# Reading a nanobody interface through side-chain replacements

Target, a polymerase beta nucleotidyltransferase domain-containing protein from Bacteroidales: MNSILWDKYGLSVANGKRITDILSQFAEVREAILFGSRAKGNYKPGSDVDLAVKGPISKDVLSALLTAFEDSILPYFFDVVIYEHITNKALKEHIDRVGISIYKPFITFS

Starting nanobody: EVQLLESGGGLVQAGDSLRLSCAASGRSVSDLRVGWFRQAPGKEREFVAAIKGSGGYTYYADSVKGRFTISRDNAKNTVYLQMNSLKPEDTAIYYCAAKDRDLLREHNFGVDFQYWGQGTQVTVSS

Predicted starting complex, target first:
């Protein structure tokens, strides 16, 4: 079972579900990875939710995803990058090292 | 270039109200993520309130929830912080901060807000 400990990252279970529900509206998003201060565990009140998304995601789809988060009742600002488009090596290495997969709808689990 | 100018601070008594204004230029406040922060002497800057999205959803730090209200007036390009039932613990320099909804922030890893005002002092005496 792929249970995410949302509280560990400063997110409620209810808000975690809202995040994944929004992500599920975009078929192009094949995985979402939480990174940044929340993934490291050193977040503060008001810290962003930083997501790296994987998949065949266009700029228009990314913009629509960000708009969906911004127009939601979620009490966070969201920053979202397309993982496959990252050119900054330090950012990619950070995501690879500390990133937590929070959404992967087409994975088979035991 | 986005510039932010806070105003409305002052010296008040505990229990009083104040309204802070954050006048923006260079970009519409409806295109920005806007928040208020505060810093008391010798303390770290802390989050107070934010307004987001085209729908203007708001959220607050626990310490001010129910007493402070953030709002936005797009016609005046201004964000407000209405502060009611002020306490001595609310004494601080209050900063307006904004960030672009720009998707291309990969070089600024860890930077939450791009634009900051100079701050306005709020002093609450008992």
């Amino acid at each position: 079972m792929n249970s995410i400990l949302w509280d560990k990252y400063g997110l409620s279970v209810a808000n975690g579900k809202r995040i994944t529900d929004i992500l599920s509206q975009f078929a192009e998003v094949r995985e979402a990875i939480l990174f940044g201060s929340r993934a490291k565990g050193n977040y503060k009140p008001g810290s962003d939710v930083d997501l790296a998304v994987k998949g065949p995601i266009s700029k228009d789809v990314l913009s629509a995803l960000l708009t969906a988060f911004e127009d939601s009742i979620l009490p966070y600002f969201f920053d979202v990058v397309i993982y496959e488009h990252i050119t900054n090596k330090a950012l990619k290495e950070h995501i690879d090292r500390v990133g937590i997969s929070i959404y992967k709808p087409f994975i088979t689990f035991s | 270039e986005v510039q932010l100018l806070e105003s409305g601070g002052g010296l008040v008594q505990a229990g009083d109200s104040l309204r802070l204004s954050c006048a923006a230029s260079g970009r519409s406040v409806s295109d920005l993520r806007v928040g208020w922060f505060r810093q008391a002497p010798g303390k770290e800057r802390e989050f107070v309130a934010a307004i987001k999205g085209s729908g203007g959803y708001t959220y607050y730090a626990d310490s001010v929830k129910g007493r402070f209200t953030i709002s936005r007036d797009n016609a005046k390009n201004t964000v407000y912080l209405q502060m009611n039932s002020l306490k001595p613990e609310d004494t601080a320099i209050y900063y307006c901060a904004a960030k672009d909804r720009d998707l291309l922030r990969e070089h600024n890893f860890g930077v939450d807000f791009q634009y900051w005002g100079q701050g306005t002092q709020v002093t609450v005496s008992s």

The site centres on target residues F69 to D79, where exposed backbone and aromatic rings lie between acidic side chains. The nanobody's CDR2 runs along this stretch, while CDR3 reaches target D48 and a patch containing F35, I86 and L91. Framework residues meet target K44 to G46.

All structures and changes in binding are computational predictions, unconfirmed by experiment. Numbering is sequential along each chain, without an antibody scheme. Every replacement is in the nanobody, and each mutant is compared with its parent, the best design so far.

## 1. What does G53V do in CDR2?

G53V is predicted to boost binding and becomes the parent. Glycine only grazes target E70 and D71, whereas valine rests against E70 and hydrogen-bonds to it through the backbone. Nearby, binder K52 trades a backbone partner, target Y76 for S72, and binder S54 loses its backbone bond to target D71. Valine probably helps by filling space and restraining a flexible loop.

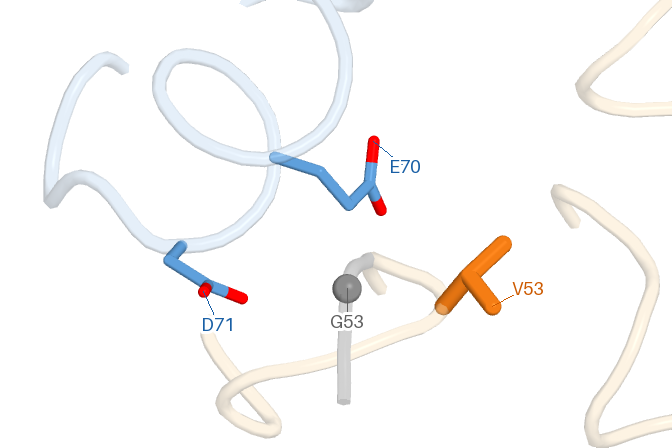
G53V beside target E70 and D71, with the old side chain gray, the new one orange and target residues blue. Only one of the repeated predictions is pictured each time, with dashes for its possible hydrogen bonds; the text goes by what most predictions agree on, which may be fewer bonds.

## 2. How do K52Y and D112E fare together?

Predicted binding is far weaker, and no reliable pose emerges. In the parent, K52 of CDR2 hydrogen-bonds to the backbone of target F69, S72 and L74, while D112 of CDR3 sits near the like-charged target D48. Tyrosine is unlikely to reproduce lysine's several bonds, though this pair does not isolate it.

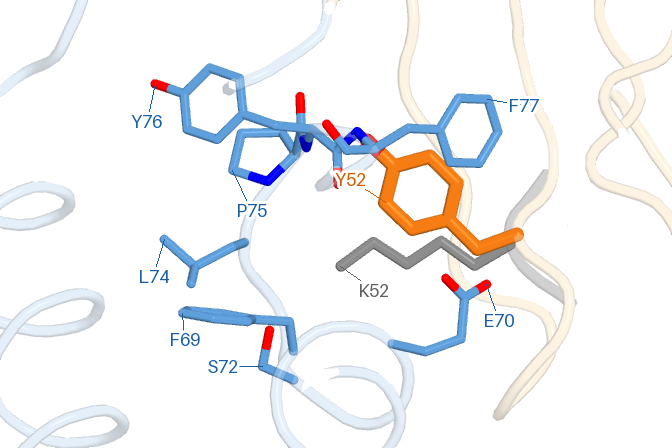
K52Y laid onto the parent's pose, near target F69, S72 and L74.

## 3. What happens with Y57L and Y59G?

This mutant badly underperforms in silico, with no dependable pose. Both tyrosines belong to CDR2: Y57 lies against target D71 to I73, and Y59 covers target P75 to F77 and hydrogen-bonds to the F77 backbone. Removing both rings probably strips away too much contact surface.

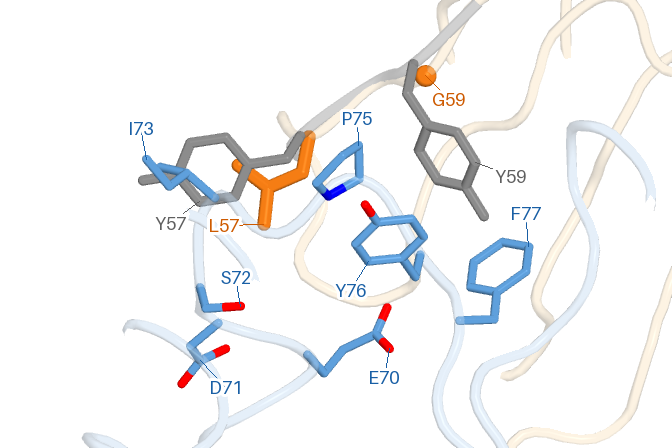
Y57L and Y59G laid onto the parent's pose, along target D71 to I73 and P75 to F77.

## 4. What about Y59E with H107Y?

Predicted binding is sharply reduced, and the placement is uncertain. H107 in CDR3 only brushes target N88 in the parent. Y59E seems the likelier cause, since it puts a charge where a ring meets the target's proline and aromatic residues.

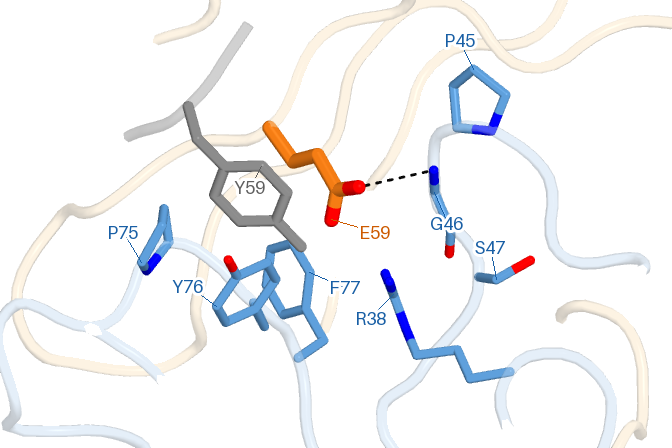
Y59E near target P75, Y76 and F77.

## 5. What follows from Y57N and F109A?

The pair is predicted to destabilize the complex greatly, leaving no trustworthy pose. It removes the ring against target D71 to I73 and the CDR3 ring against target F35 and L91. Either loss of packing could be responsible.

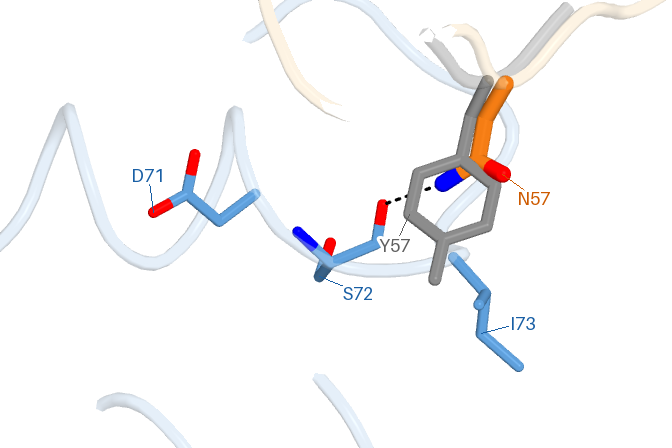
Y57N beside target D71, S72 and I73.

## 6. What do E106D and D112E do in CDR3?

Predicted binding is essentially unchanged, so the parent stays. The shorter D106 keeps hydrogen bonds to target T87 and N88, but loses one to the N88 backbone and its packing on target I86, N88 and L91. E112 remains near target D48. Both replacements preserve charge, which may explain the tolerance.

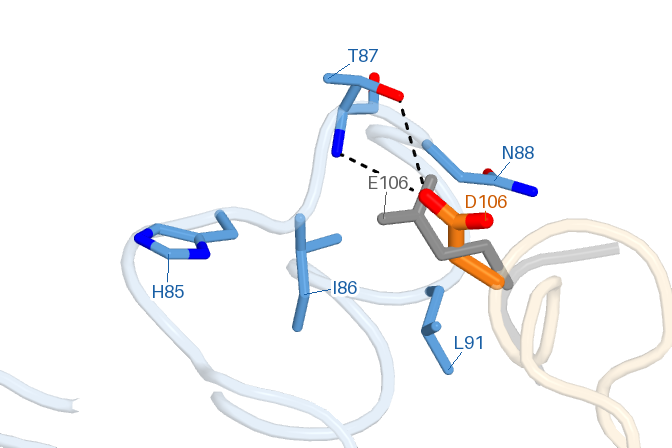
E106D near target I86, T87, N88 and L91.

## 7. How does G55R combine with L104N?

The mutant outperforms its parent in silico, and both replacements carry forward. In CDR2, R55 leans on target D71, which glycine scarcely reaches, although no salt bridge is seen. In CDR3, N104 meets target V81, where leucine has no steady contact. Either gain may outweigh the lost hydrogen bond between binder S54 and target D71.

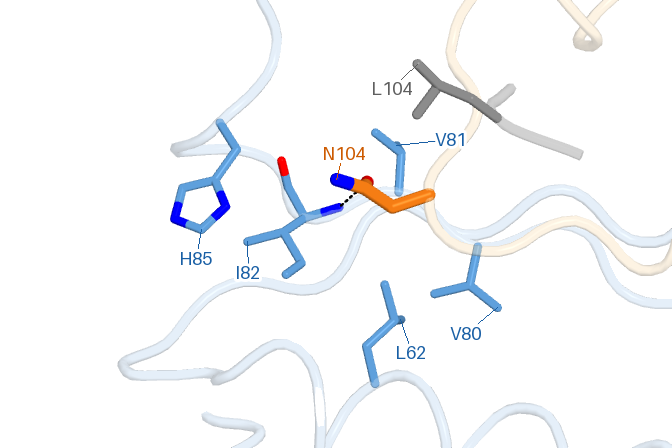
L104N near target V81, with the old binder laid onto the new pose.

## 8. What is the effect of K52Y with Y57R?

They are predicted to diminish binding severely, and no pose is convincing. The parent's K52 bonds to the backbone of target F69, S72 and L74, and to the S72 side chain, while Y57 covers target D71 to I73. Disturbing two grips on one short stretch is plausibly too much.

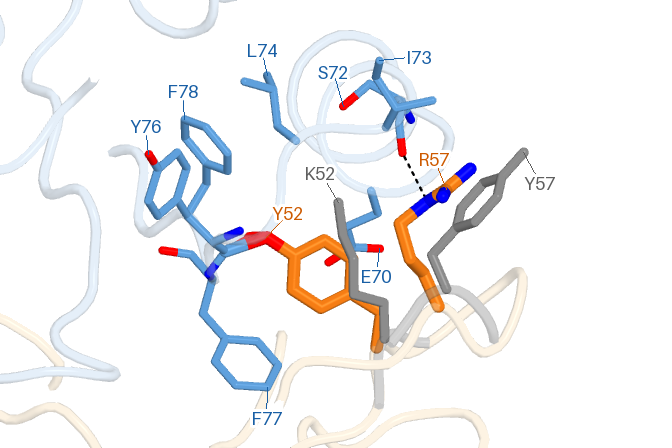
K52Y and Y57R near target E70, S72, I73 and L74.

## 9. What comes of V34T and E106D?

Predicted binding is improved, making this the new parent. Residue 34 in CDR1 hardly touches target F77 before or after. D106 packs less widely than glutamate but keeps its bonds to target T87 and N88, adding one from its own backbone to N88. Binder S54 regains its bond to target D71, and binder R105 gains a salt bridge with target D50. These indirect gains may explain the result, but neither replacement can take sole credit.

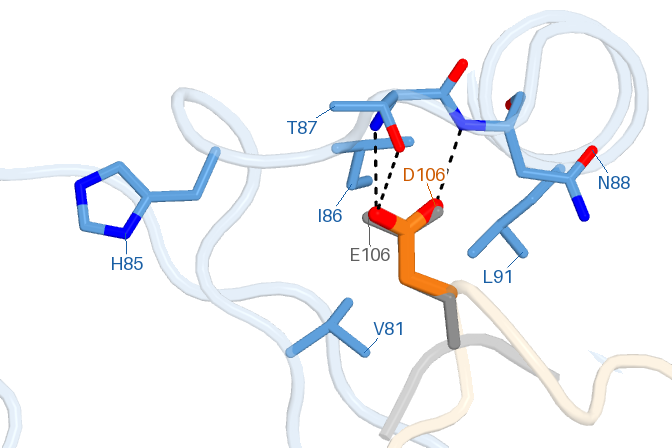
E106D beside target I86, T87 and N88.

## 10. Where do F109L and D112N lead?

Predicted binding is weaker. F109 spans target F35, L91 and H94, but leucine reaches only L91. N112 removes the like-charge pairing with target D48 and makes no steady contact. Meanwhile, binder R105 loses its salt bridges to target D48 and D50 and its packing on D79. These losses apparently outweigh any relief from repulsion.

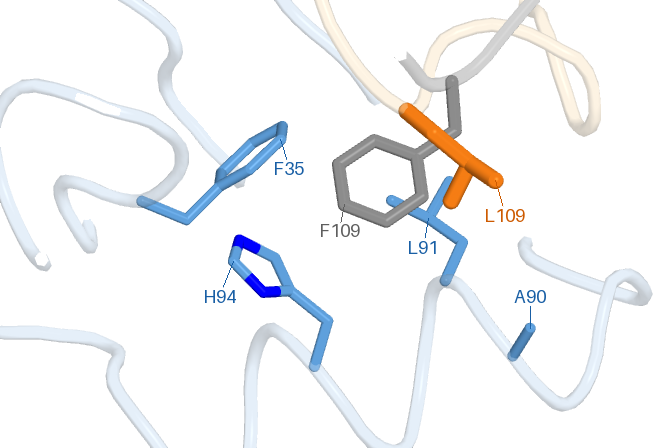
F109L near target F35, L91 and H94.

## 11. How do K99R and D102F behave in CDR3?

The mutant underperforms by a wide margin in silico. R99 keeps lysine's salt bridges to target D48 and D79, F102 packs against target L66 where aspartate barely reaches, and binder Y59 gains contact with target F77. The contacts do not explain this drop.

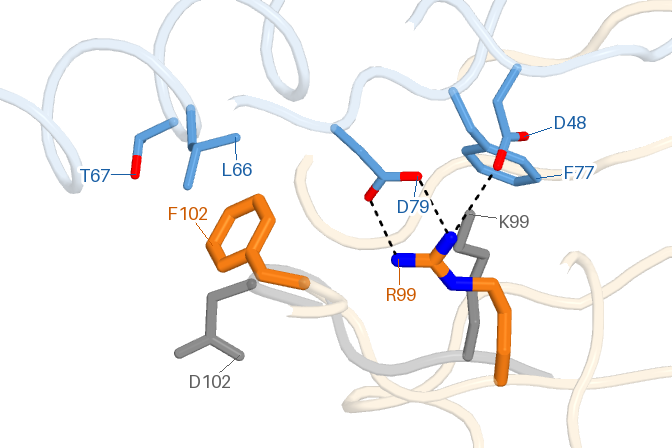
K99R and D102F near target D48, L66 and D79.

## 12. What does Y59D do alone?

Predicted binding is greatly reduced, with no reliable pose. Aspartate probably cannot cover target P75 and Y76 or reach the F77 backbone as tyrosine does. This single replacement supports the idea that losing Y59 also hurts the earlier pairs.

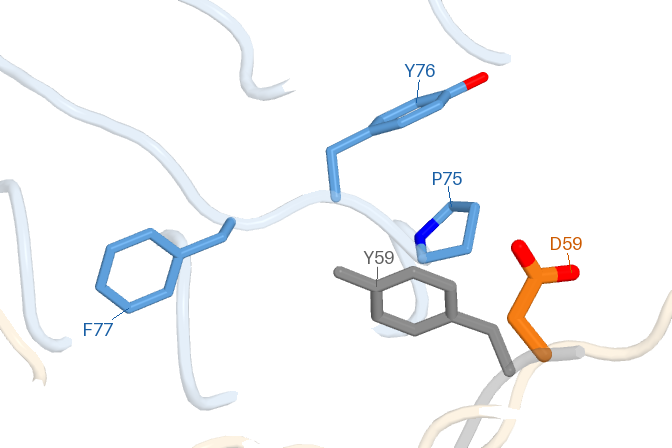
Y59D beside target P75, Y76 and F77.

## 13. What does R33Y do in CDR1?

R33Y is predicted to destabilize the complex severely and yields no credible pose. Arginine forms salt bridges with target E70 and D79, packs against E70 and F77, and bonds to the F78 backbone. A neutral ring presumably cannot serve both acids.

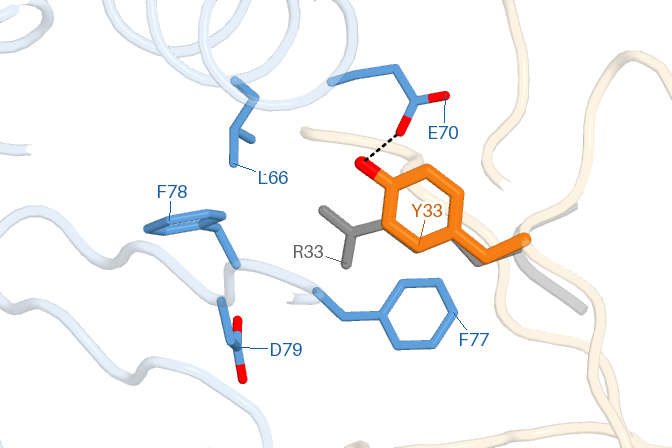
R33Y among target E70, F77, F78 and D79.

## 14. What happens with R55N and Y59P?

Predicted binding is much weaker, and the pose is unresolved. R55N shortens the side chain resting on target D71. Y59P removes the ring over target P75 and Y76 and may distort the binder's backbone. Given Y59D, losing the tyrosine could suffice.

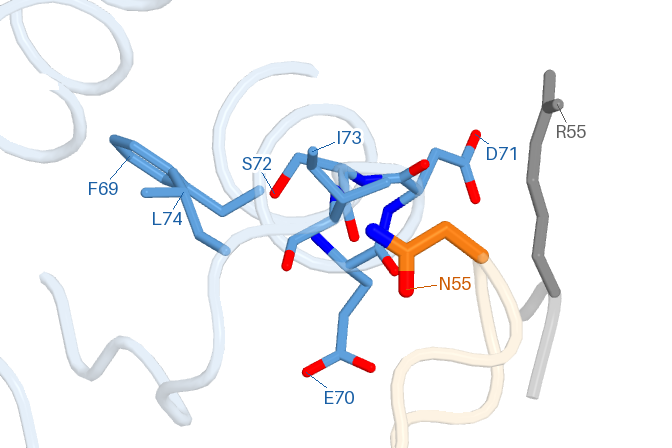
R55N laid onto the parent's pose, near target D71.

## 15. How does A50Q fare in CDR2?

It is predicted to diminish binding greatly, with no dependable pose. Alanine's methyl group sits directly against target F77, so a longer, polar glutamine probably crowds that ring.

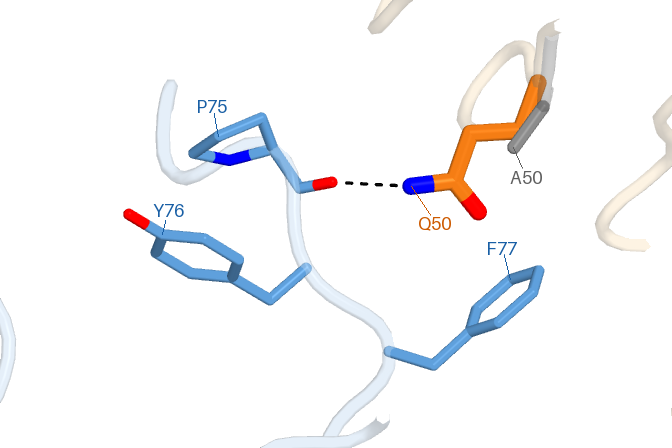
A50Q beside target F77.

## 16. What do R33K and L103R do together?

Predicted binding is far weaker. K33 still touches target F77 but loses both salt bridges, the E70 packing and the F78 bond. In CDR3, leucine's slight contact with target D79 disappears with R103. Binder Y59 loses its bond to target F77, and binder R105 its bridges to target D48 and D50, while binder D112 gains a bond to the D48 backbone. Charge alone seems insufficient at position 33, although L103R may share the blame.

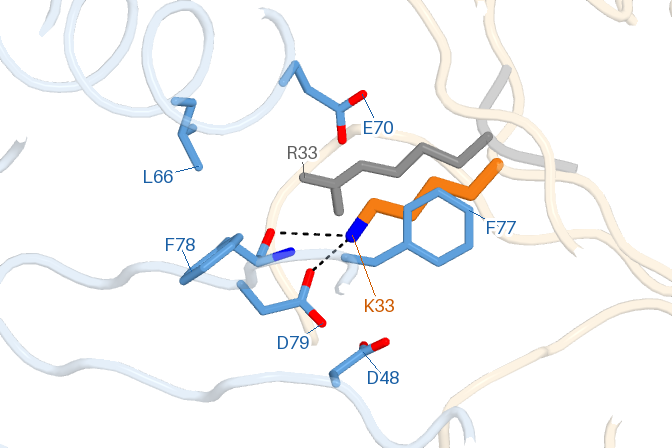
R33K near target E70, F77, F78 and D79.

## What this target wants

The best design is mutant 9, carrying V34T, G53V, G55R, L104N and E106D. Its predicted binding is far stronger than the starting nanobody's, and its interface is confidently modelled.

Its sequence: EVQLLESGGGLVQAGDSLRLSCAASGRSVSDLRTGWFRQAPGKEREFVAAIKVSRGYTYYADSVKGRFTISRDNAKNTVYLQMNSLKPEDTAIYYCAAKDRDLNRDHNFGVDFQYWGQGTQVTVSS

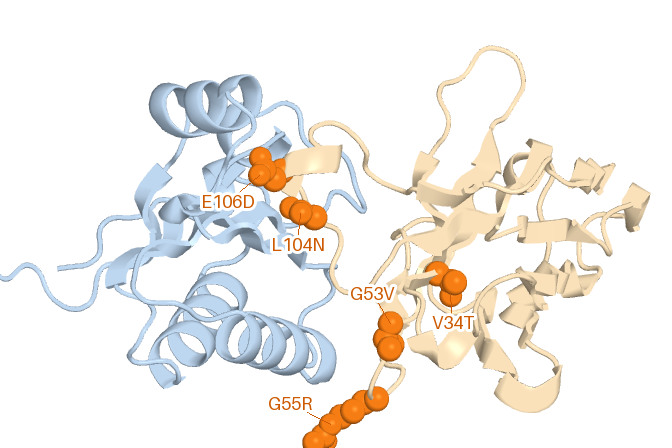
The final complex, with the target pale blue, the binder pale orange and side chains that differ from the start as orange spheres.

The predictions favor a snug fit around target P75 to F77, with a small binder side chain at 50 and tyrosine at 59. They also favor arginine at 33, bridging target E70 and D79. Single replacements support each of these choices.

Paired replacements suggest keeping binder K52 for its backbone bonds, Y57 against target D71 to I73, and F109 across target F35, L91 and H94. Binder K99 and R105 supply positive charge to the target's D48, D50 and D79 cluster, and either acid at 106 can hydrogen-bond to target T87 and N88.

Predicted gains come from lightly engaged positions, most clearly valine at 53. The models argue against crowding target F77, removing interface rings, or assuming that an equal charge or an extra contact guarantees a better design.